Designing an antibody against a molybdopterin synthase sulfur carrier subunit

A phenylalanine projects from a strand of our target, the bacterial molybdopterin synthase sulfur carrier subunit. It shares the site with two arginines, a methionine and a tail ending in two glycines.

The target sequence is: MKLRVLLFAQCSDIVGSRKVDLDLPDGSTVQDLMDHFSAKYPPMKKLDRSIMLSVNQEYVEREQLLKDGDEVAVITPVSGG

The starting antibody Fv is: VH: QVQLQESGPGLVKPSETLSLTCTVSGFSVENEELHWVRQAPGKGLEWLGVILDEDMALYNTPFTSRLTISVDTSKNQFSLKLSSVTAADTAVYYCARFDGDDGYHWGQGTLVTVSS VL: EIVLTQSPDFQSVTPKEKVTITCRASQSVGDNLHWYQQKPDQSPKLLIKHASTLESGIPSRFSGSGSGTDFTLTINSLEAEDAATYYCQQSDIYPLTFGQGTKLEIK

A model of the two together, with the target as the first chain:
């Protein structure tokens, strides 16, 4: 399934972009998305407790199932620090 | 120089909508995380929310049903609307930008009084 | 939500003395803790960012220390102009939160 990922503050700095297109297996959860980013960008692990997640502009728990075409926002406070 | 300046009505009637604008200079509001904070007279500071994107904001829990923060990139402004106000919403309202590299900049604040 | 608890709430202090204000976070905020000074009818003014980094233009008599949950703002040799209310603020997670404030008065 195809997802659009929006990244803010320190997350966008780590990834180097505010927007990323991502393919995950069907049946993947929000936690699976976070595991993908933490594996590809190890500094993301340090932010895990600070990150808030939304799916289609609704804040969600990490167990939430993702659907094709979902927009996922990865949010943490204060950029540049 | 980074500057932020709040503007809007100083008096709002109960049950109406409080509406404020922050005019920004020294940077573009586009793709910036911009905050509203308030302070009731004689009280501490209370974070209201942040605009993250043109279509996305994050609000402090007590305000999620009443608060809207939006941005107008063509005017280099962002705004606050707080619906269904009561006397408890009387406060000085600050707009702010918090950036670890560029610094923490506050507007001068504007007092909004909610009274009949 | 991270609760920040300042101590003391109020202090009356003689000029030239050392002042210590503490801020305790309900959970770790790393070094994402900032100190502000606020005088009557003014916006908050940043003094210390990231626990210990002095903001440009702030007198060197101000210093900050700590990490995790326990933080201290120190004013060495208090000046009369330092009479104000002081706030800590965390930026580690949303919602951003502030301490309840510490008011300093000059004797």
């Amino acid at each position: 399934m195809k997802l659009r990922v929006l990244l803010f503050a320190q997350c966008s700095d780590i990834v180097g972009s505010r927007k990323v297109d991502l393919d995950l297996p069907d049946g993947s959860t929000v936690q699976d998305l976070m595991d993908h980013f933490s594996a590809k960008y190890p500094p993301m692990k340090k932010l895990d407790r600070s990150i808030m997640l939304s799916v289609n502009q609704e804040y969600v728990e990490r167990e939430q199932l993702l659907k094709d075409g979902d927009e996922v926002a990865v949010i943490t406070p204060v950029s540049g620090g | 120089q980074v500057q932020l300046q709040e503007s809007g009505p100083g008096l709002v009637k109960p049950s109406e909508t409080l509406s404020l604008t922050c005019t920004v200079s020294g940077f573009s509001v586009e793709n910036e995380e911009l905050h509203w904070v308030r302070q009731a007279p004689g009280k501490g500071l209370e974070w209201l929310g942040v605009i993250l994107d043109e279509d996305m904001a994050l609000y402090n829990t007590p305000f999620t049903s009443r608060l809207t923060i939006s941005v107008d990139t063509s005017k280099n402004q962002f705004s606050l609307k707080l619906s269904s106000v009561t006397a408890a919403d009387t406060a000085v309202y600050y707009c702010a930008r918090f950036d670890g590299d560029d610094g923490y900049h506050w507007g001068q604040g504007t007092l909004v009084t909610v009274s009949s | 939500e991270i609760v920040l608890t300042q101590s003391p709430d109020f202090q009356s202090v003689t000029p030239k003395e050392k002042v210590t204000i503490t801020c305790r976070a309900s959970q770790s905020v790393g070094d994402n803790l900032h100190w502000y000074q606020q005088k009557p009818d003014q916006s908050p003014k940043l003094l210390i960012k990231h626990a210990s980094t002095l903001e440009s233009g702030i007198p060197s008599r101000f210093s900050g220390s700590g990490s995790g949950t326990d933080f201290t703002l120190t004013i060495n040799s208090l000046e009369a102009e330092d009479a104000a209310t002081y706030y800590c603020q965390q930026s580690d997670i949303y919602p951003l939160t502030f301490g309840q404030g510490t008011k300093l008065e000059i004797k």

Numbering is sequential along each chain. All structures and binding outcomes here are computational estimates, and none has been measured.

At the start, the heavy-chain CDR-H2 loop covers target F8 and reaches target M52 and Y59. The light chain meets target R49 and S50, and both CDR3 loops touch the target's tail, which runs from T76 to G81. Each mutant is built on, and compared with, the best design so far, called the baseline.

1. What happens with heavy-chain M56R + light-chain D92I? The result is a predicted loss. In the baseline, M56 rests against target F8 and A73, while D92 forms a salt bridge with target R49. The mutant cannot be placed reliably, so we can only infer a cost from putting charge on a nonpolar patch, removing the bridge, or both.

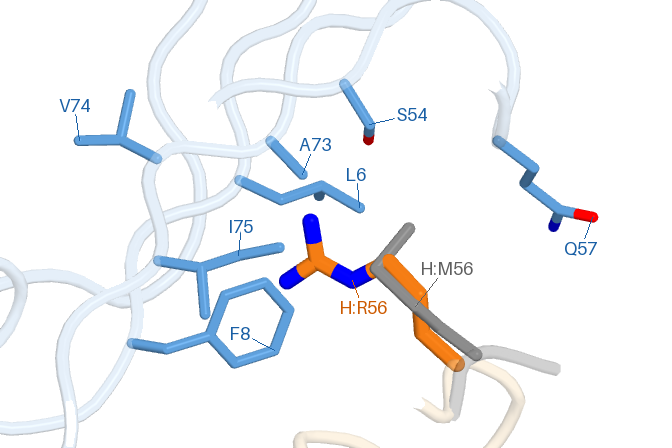
Heavy-chain M56R is shown near target F8, A73 and I75, with the old side chain gray, the new one orange and the target's residues blue. Each close-up shows one of several predicted models, with close polar atoms joined by dashes; the discussion ignores those that don't recur across predictions.

2. How does heavy-chain G100Y fare? It is computed to be about neutral, and the baseline stays. Tyrosine keeps glycine's backbone hydrogen bond to target S79 and adds packing against target V78. However, light-chain S91 loses its own contact with V78, so one contact may simply replace another.

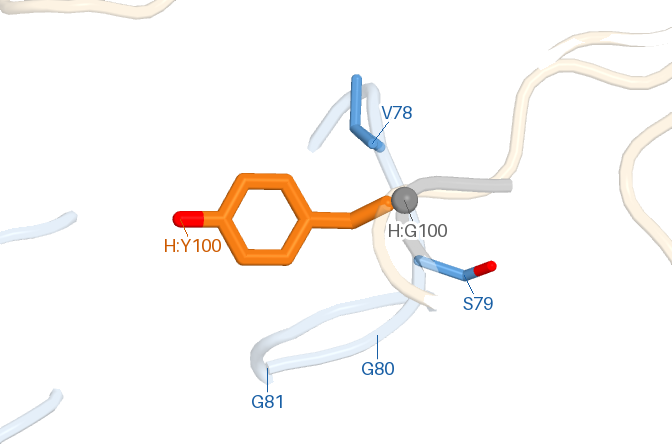
Heavy-chain G100Y is shown beside target V78 through G81.

3. What should we expect from heavy-chain E54F + light-chain G30D? The calculation favors the pair, which enters the baseline. E54 has no lasting contact, whereas F54 lies against target L6, F8, R18 and K19, where a ring suits both the nonpolar residues and the long carbon stems of the basic ones. G30 only grazes target R49, but D30 forms a salt bridge with it. Heavy-chain D53 also gains a bridge to target R18, although hydrogen bonds to target A9 and S79 disappear. Either change, or both, could supply the benefit.

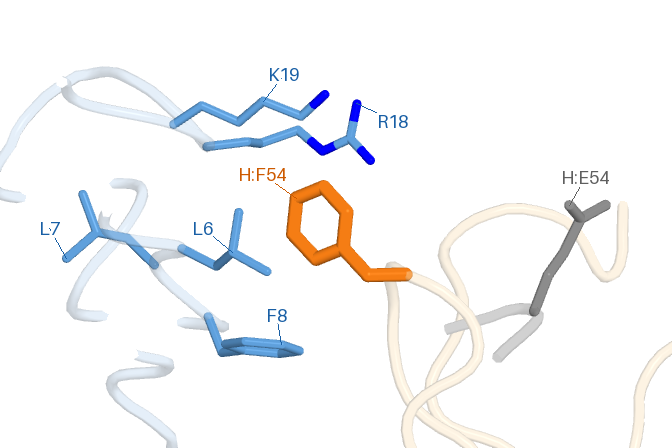
Heavy-chain E54F is shown among target L6, F8, R18 and K19.

4. Where does heavy-chain G100E + light-chain H50L take us? It brings a predicted gain, and both changes carry forward. G100 by now has no stable contact; E100 touches target G81 but sits near the like charge of target D13. L50 packs against target S79, which histidine only brushes. Closer packing along the tail may outweigh the repulsion, though we cannot divide the credit.

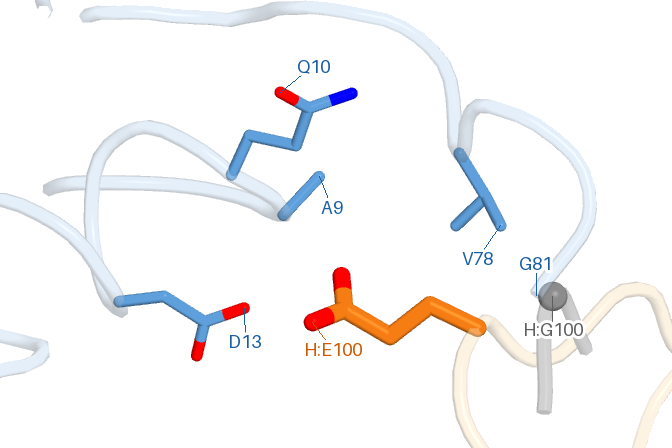
Heavy-chain G100E is shown with target D13, V78 and G81.

5. Does heavy-chain D99T make a difference? It is computed to be unfavorable. Both side chains scarcely reach target V78. Elsewhere, heavy-chain M56 trades target A73 for Q57, and the tail picks up some packing. These contacts do not explain the result.

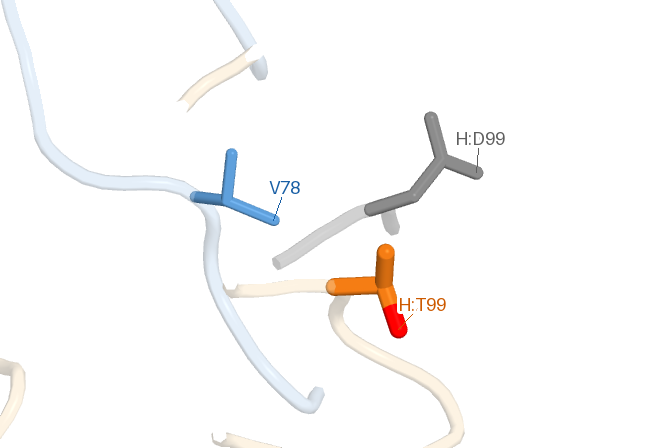
Heavy-chain D99T is shown near target V78.

6. What about heavy-chain L52H + D53I? The calculation strongly disfavors it. Both original residues press against target F8, and D53 also pairs with target R18. No dependable pose emerges, but a more polar group beside F8 and the missing salt bridge are both plausible causes.

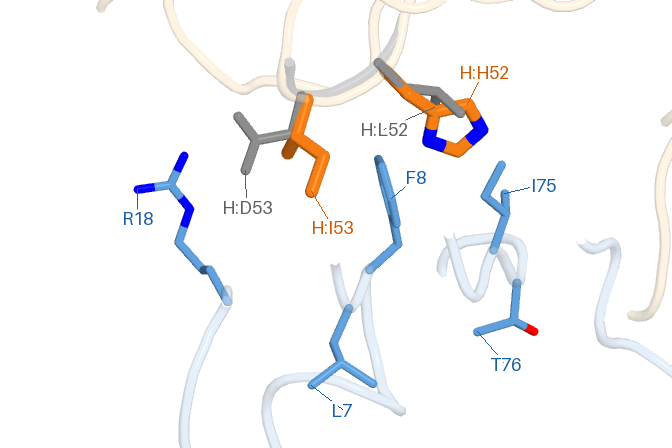
Heavy-chain L52H + D53I is shown with target F8, R18 and I75.

7. How would you judge heavy-chain F54Y + F98T? The predicted loss is large. F54 occupies the patch around target L6 and F8, while F98 just reaches target V78. With the mutant's placement uncertain, we can only suggest that the added hydroxyl fits poorly or that the smaller threonine leaves CDR-H3 less supported.

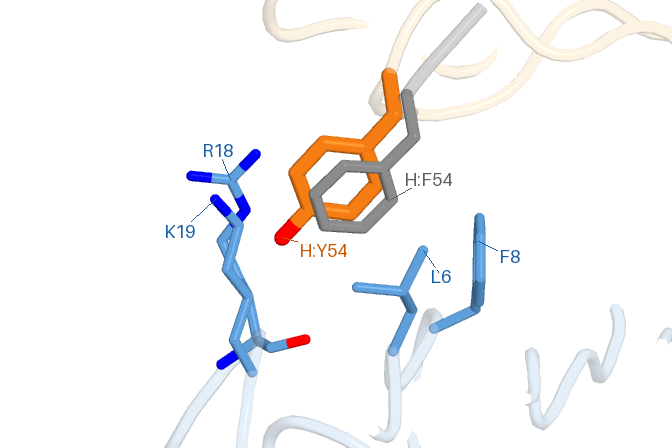
Heavy-chain F54Y is shown beside target L6, F8, R18 and K19.

8. What does a larger side chain do in heavy-chain L58W? It is computed to be highly unfavorable. Leucine sits against target M52 and Y59, and the tryptophan mutant finds no convincing pose. Since both side chains are hydrophobic, size or shape is the likely problem.

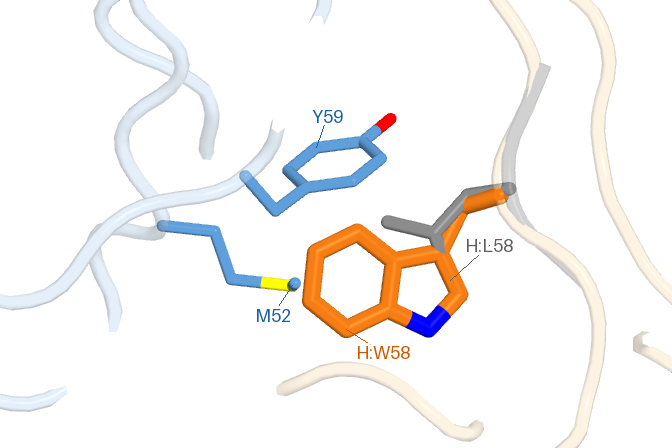
Heavy-chain L58W is shown with target M52 and Y59.

9. And heavy-chain E33M + L58G? This mutant gives a large predicted loss. In the current baseline, E33 touches target V78 and hydrogen-bonds to its backbone, a bond methionine is ill suited to make. Glycine removes the side chain that meets target M52 and Y59. The new arrangement is unresolved, and either change could be responsible.

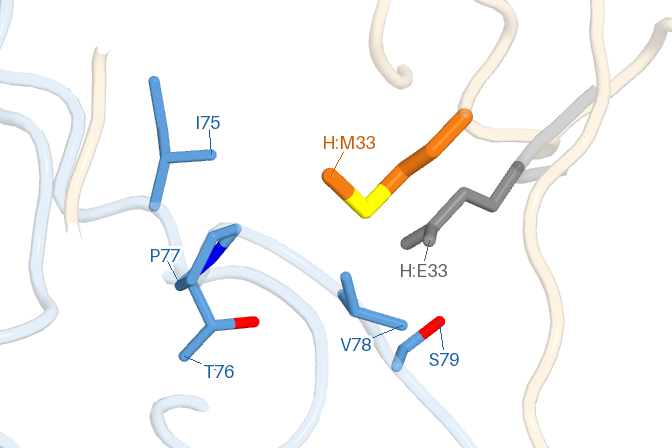
Heavy-chain E33M is shown along target I75 through S79.

10. What follows from light-chain Y94W + L96F? The pair is heavily disfavored by the calculation. Y94 contacts target I75 and P77, and L96 meets the same proline. Enlarging both may crowd it, though there is no trustworthy pose to confirm this.

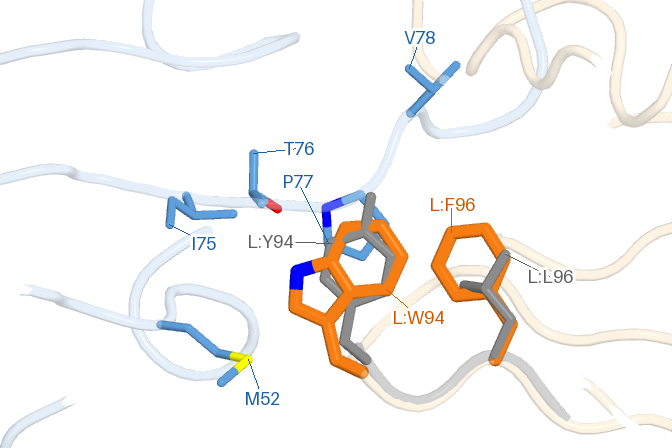
Light-chain Y94W + L96F is shown around target I75 and P77.

11. How about light-chain L96M alone? A large loss is predicted. Leucine packs against target P77, while methionine's contacts cannot be assigned with confidence. The swap preserves hydrophobicity, which suggests that leucine's branched shape matters here.

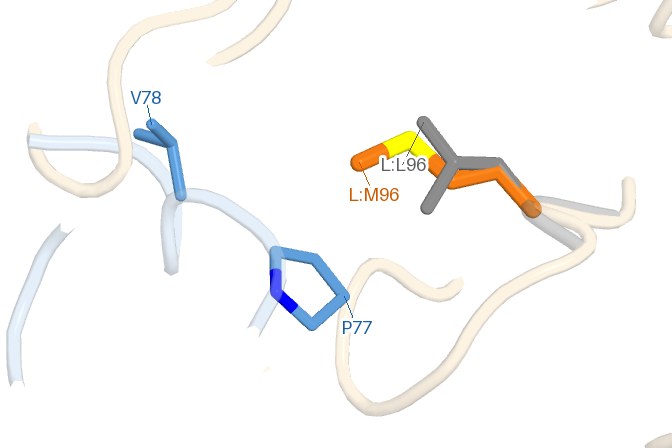
Light-chain L96M is shown beside target P77 and V78.

12. Which way does heavy-chain F54E + light-chain D92E go? It is computed to be unfavorable. E92 preserves aspartate's salt bridge to target R49 and hydrogen bonds to target S50. E54, however, gives up the ring's packing, and heavy-chain D53 loses its bridge to target R18. That points toward position 54, without isolating it.

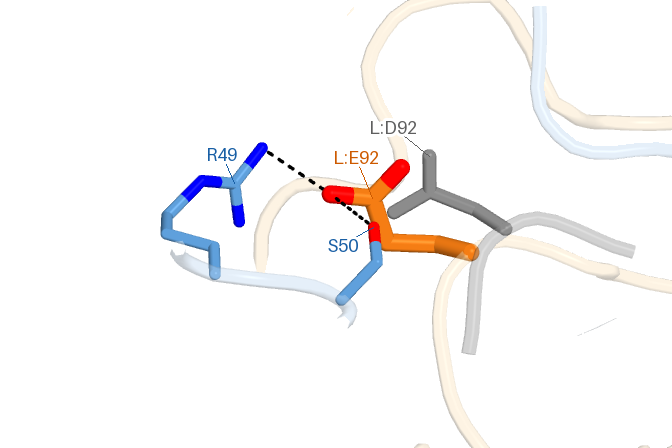
Light-chain D92E is shown with target R49 and S50.

13. What comes of heavy-chain F98R? It yields a large predicted gain and becomes the baseline. Phenylalanine only skims target V78, whereas arginine hydrogen-bonds to the backbone of target P77. Heavy-chain D102 now bonds to target S79, and light-chain N32 and Y94 gain packing on target V78 and T76, respectively. Heavy-chain E100 is no longer close to target D13, though some packing elsewhere is lost. The tail's backbone carbonyl seems better served by a hydrogen-bond donor than by a ring.

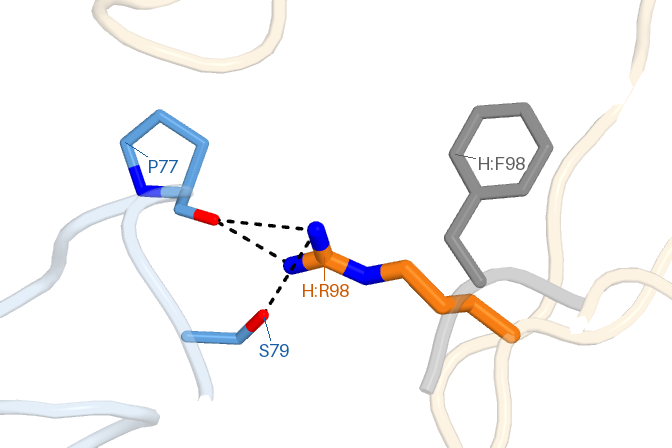
Heavy-chain F98R is shown near target P77 and S79.

14. What is the effect of light-chain Y94K? The calculation sharply disfavors it. Tyrosine now spans target M52, I75, T76 and P77. The mutant has no reliable placement; presumably a slender, charged lysine cannot replace a broad ring on this mostly nonpolar surface.

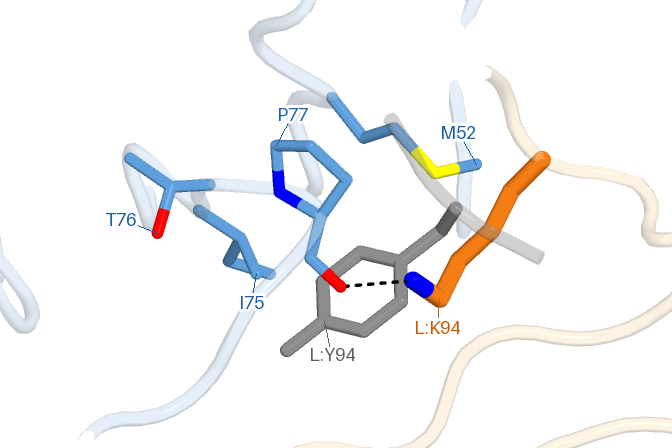
Light-chain Y94K is shown with target M52, I75, T76 and P77.

15. How does heavy-chain A57T + light-chain D92T turn out? It is computed to be favorable, and both changes join the baseline. T57 keeps alanine's backbone hydrogen bond to target Y59. T92 gives up the salt bridge to target R49 and makes only glancing contacts. Light-chain D30 still pairs with R49, perhaps making a second acid dispensable, but the contacts do not account for the gain.

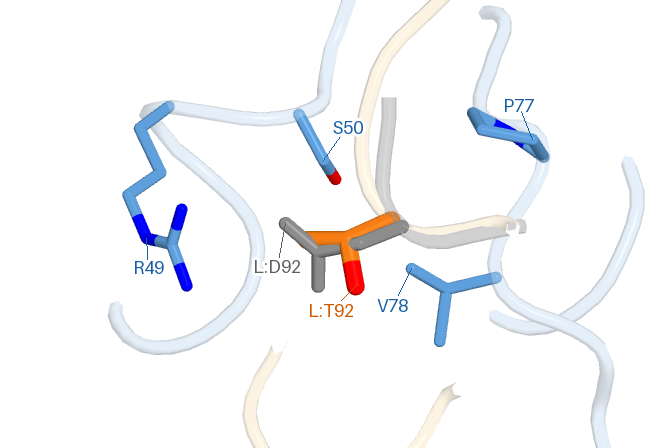
Light-chain D92T is shown among target R49, S50, P77 and V78.

16. What would you expect of light-chain S28W + Y94N? The outcome is a large predicted loss. S28 bonds to target R49 through a backbone hydrogen bond, and Y94 covers target M52, T76 and P77. Without a credible pose, we can suspect either tryptophan's bulk or asparagine's small, polar side chain.

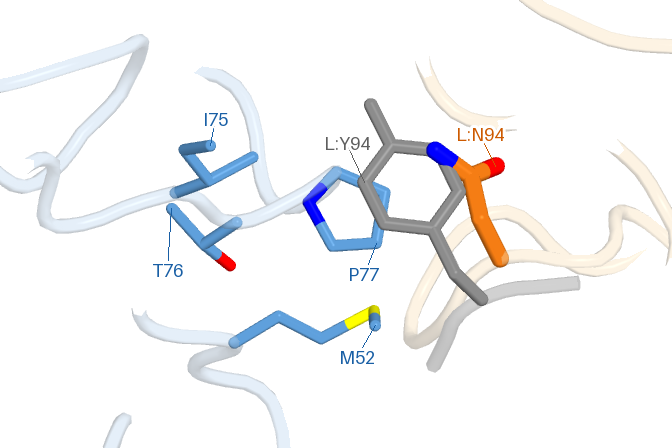
Light-chain Y94N is shown beside target M52, T76 and P77.

17. What if we restore two starting residues with heavy-chain F54E + R98F? This is strongly disfavored by the calculation. E54 still touches target L6, forms a salt bridge with target K19 and makes a backbone hydrogen bond with target Q57, but it leaves target F8 and R18. F98 packs against target V78 in place of arginine's bond to target P77. The new contacts apparently fail to repay those lost.

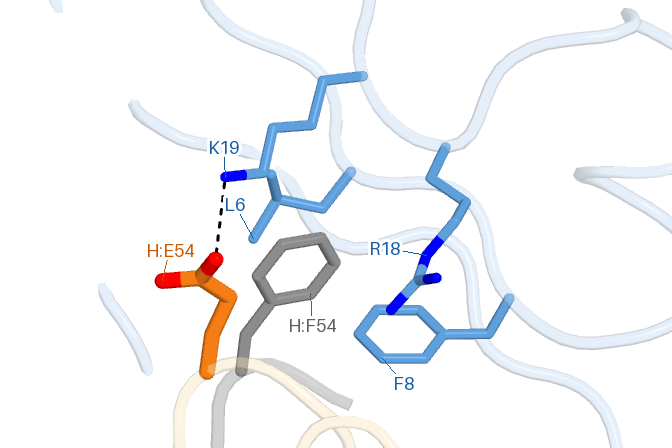
Heavy-chain F54E is shown with target L6, F8, R18 and K19.

18. Where does heavy-chain N31L + light-chain S91D land? It is computed to be very unfavorable. N31 hydrogen-bonds to target R18, which leucine's side chain cannot do. S91 lies at the edge of target P77 and V78, where aspartate might bury an unpaired charge. The pose is too uncertain to tell these explanations apart.

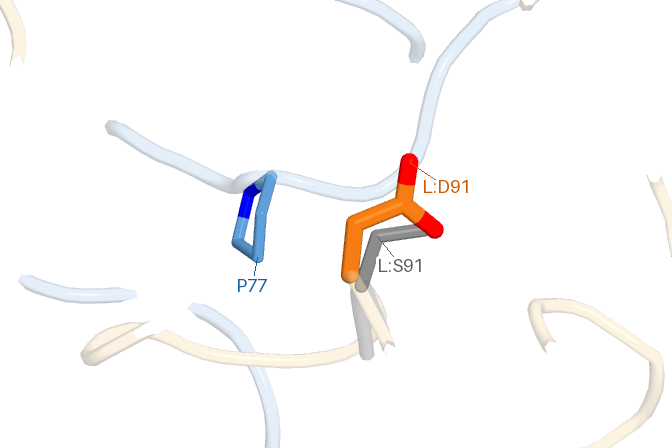
Light-chain S91D is shown near target P77.

The best design overall is mutant 15, a large predicted gain over the start. It carries heavy-chain E54F + A57T + F98R + G100E and light-chain G30D + H50L + D92T, and its interface is modelled with confidence.

Its sequence is: VH: QVQLQESGPGLVKPSETLSLTCTVSGFSVENEELHWVRQAPGKGLEWLGVILDFDMTLYNTPFTSRLTISVDTSKNQFSLKLSSVTAADTAVYYCARRDEDDGYHWGQGTLVTVSS VL: EIVLTQSPDFQSVTPKEKVTITCRASQSVDDNLHWYQQKPDQSPKLLIKLASTLESGIPSRFSGSGSGTDFTLTINSLEAEDAATYYCQQSTIYPLTFGQGTKLEIK

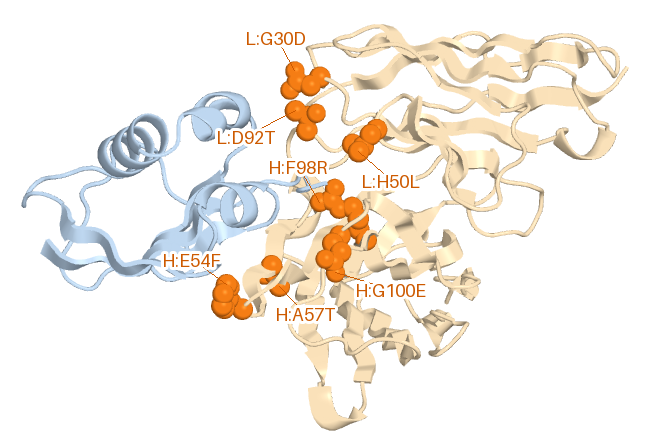
The whole final complex is shown with the target pale blue, the binder pale orange and the side chains that differ from the start as orange spheres.

So what does this target want? Around target F8, the predictions favor nonpolar cover from heavy-chain L52, F54 and M56, with heavy-chain N31 and D53 as polar partners for target R18. Target M52 and Y59 suit a medium-sized hydrophobic residue, heavy-chain L58. At target R49, an acid at light-chain 30 appears sufficient without another at light-chain 92.

Along the tail, the predictions favor light-chain Y94 and L96 against target P77, and arginine at heavy-chain 98 to bond with that proline's backbone, the only gain traced to a single change. They argue against tryptophan at heavy-chain 58, methionine at light-chain 96, lysine at light-chain 94 and threonine at heavy-chain 99. Every mutant replacing heavy-chain F54 is also disfavored, though each includes a second change. Where a side chain already packs closely, the calculations counsel preserving its shape as well as its chemistry.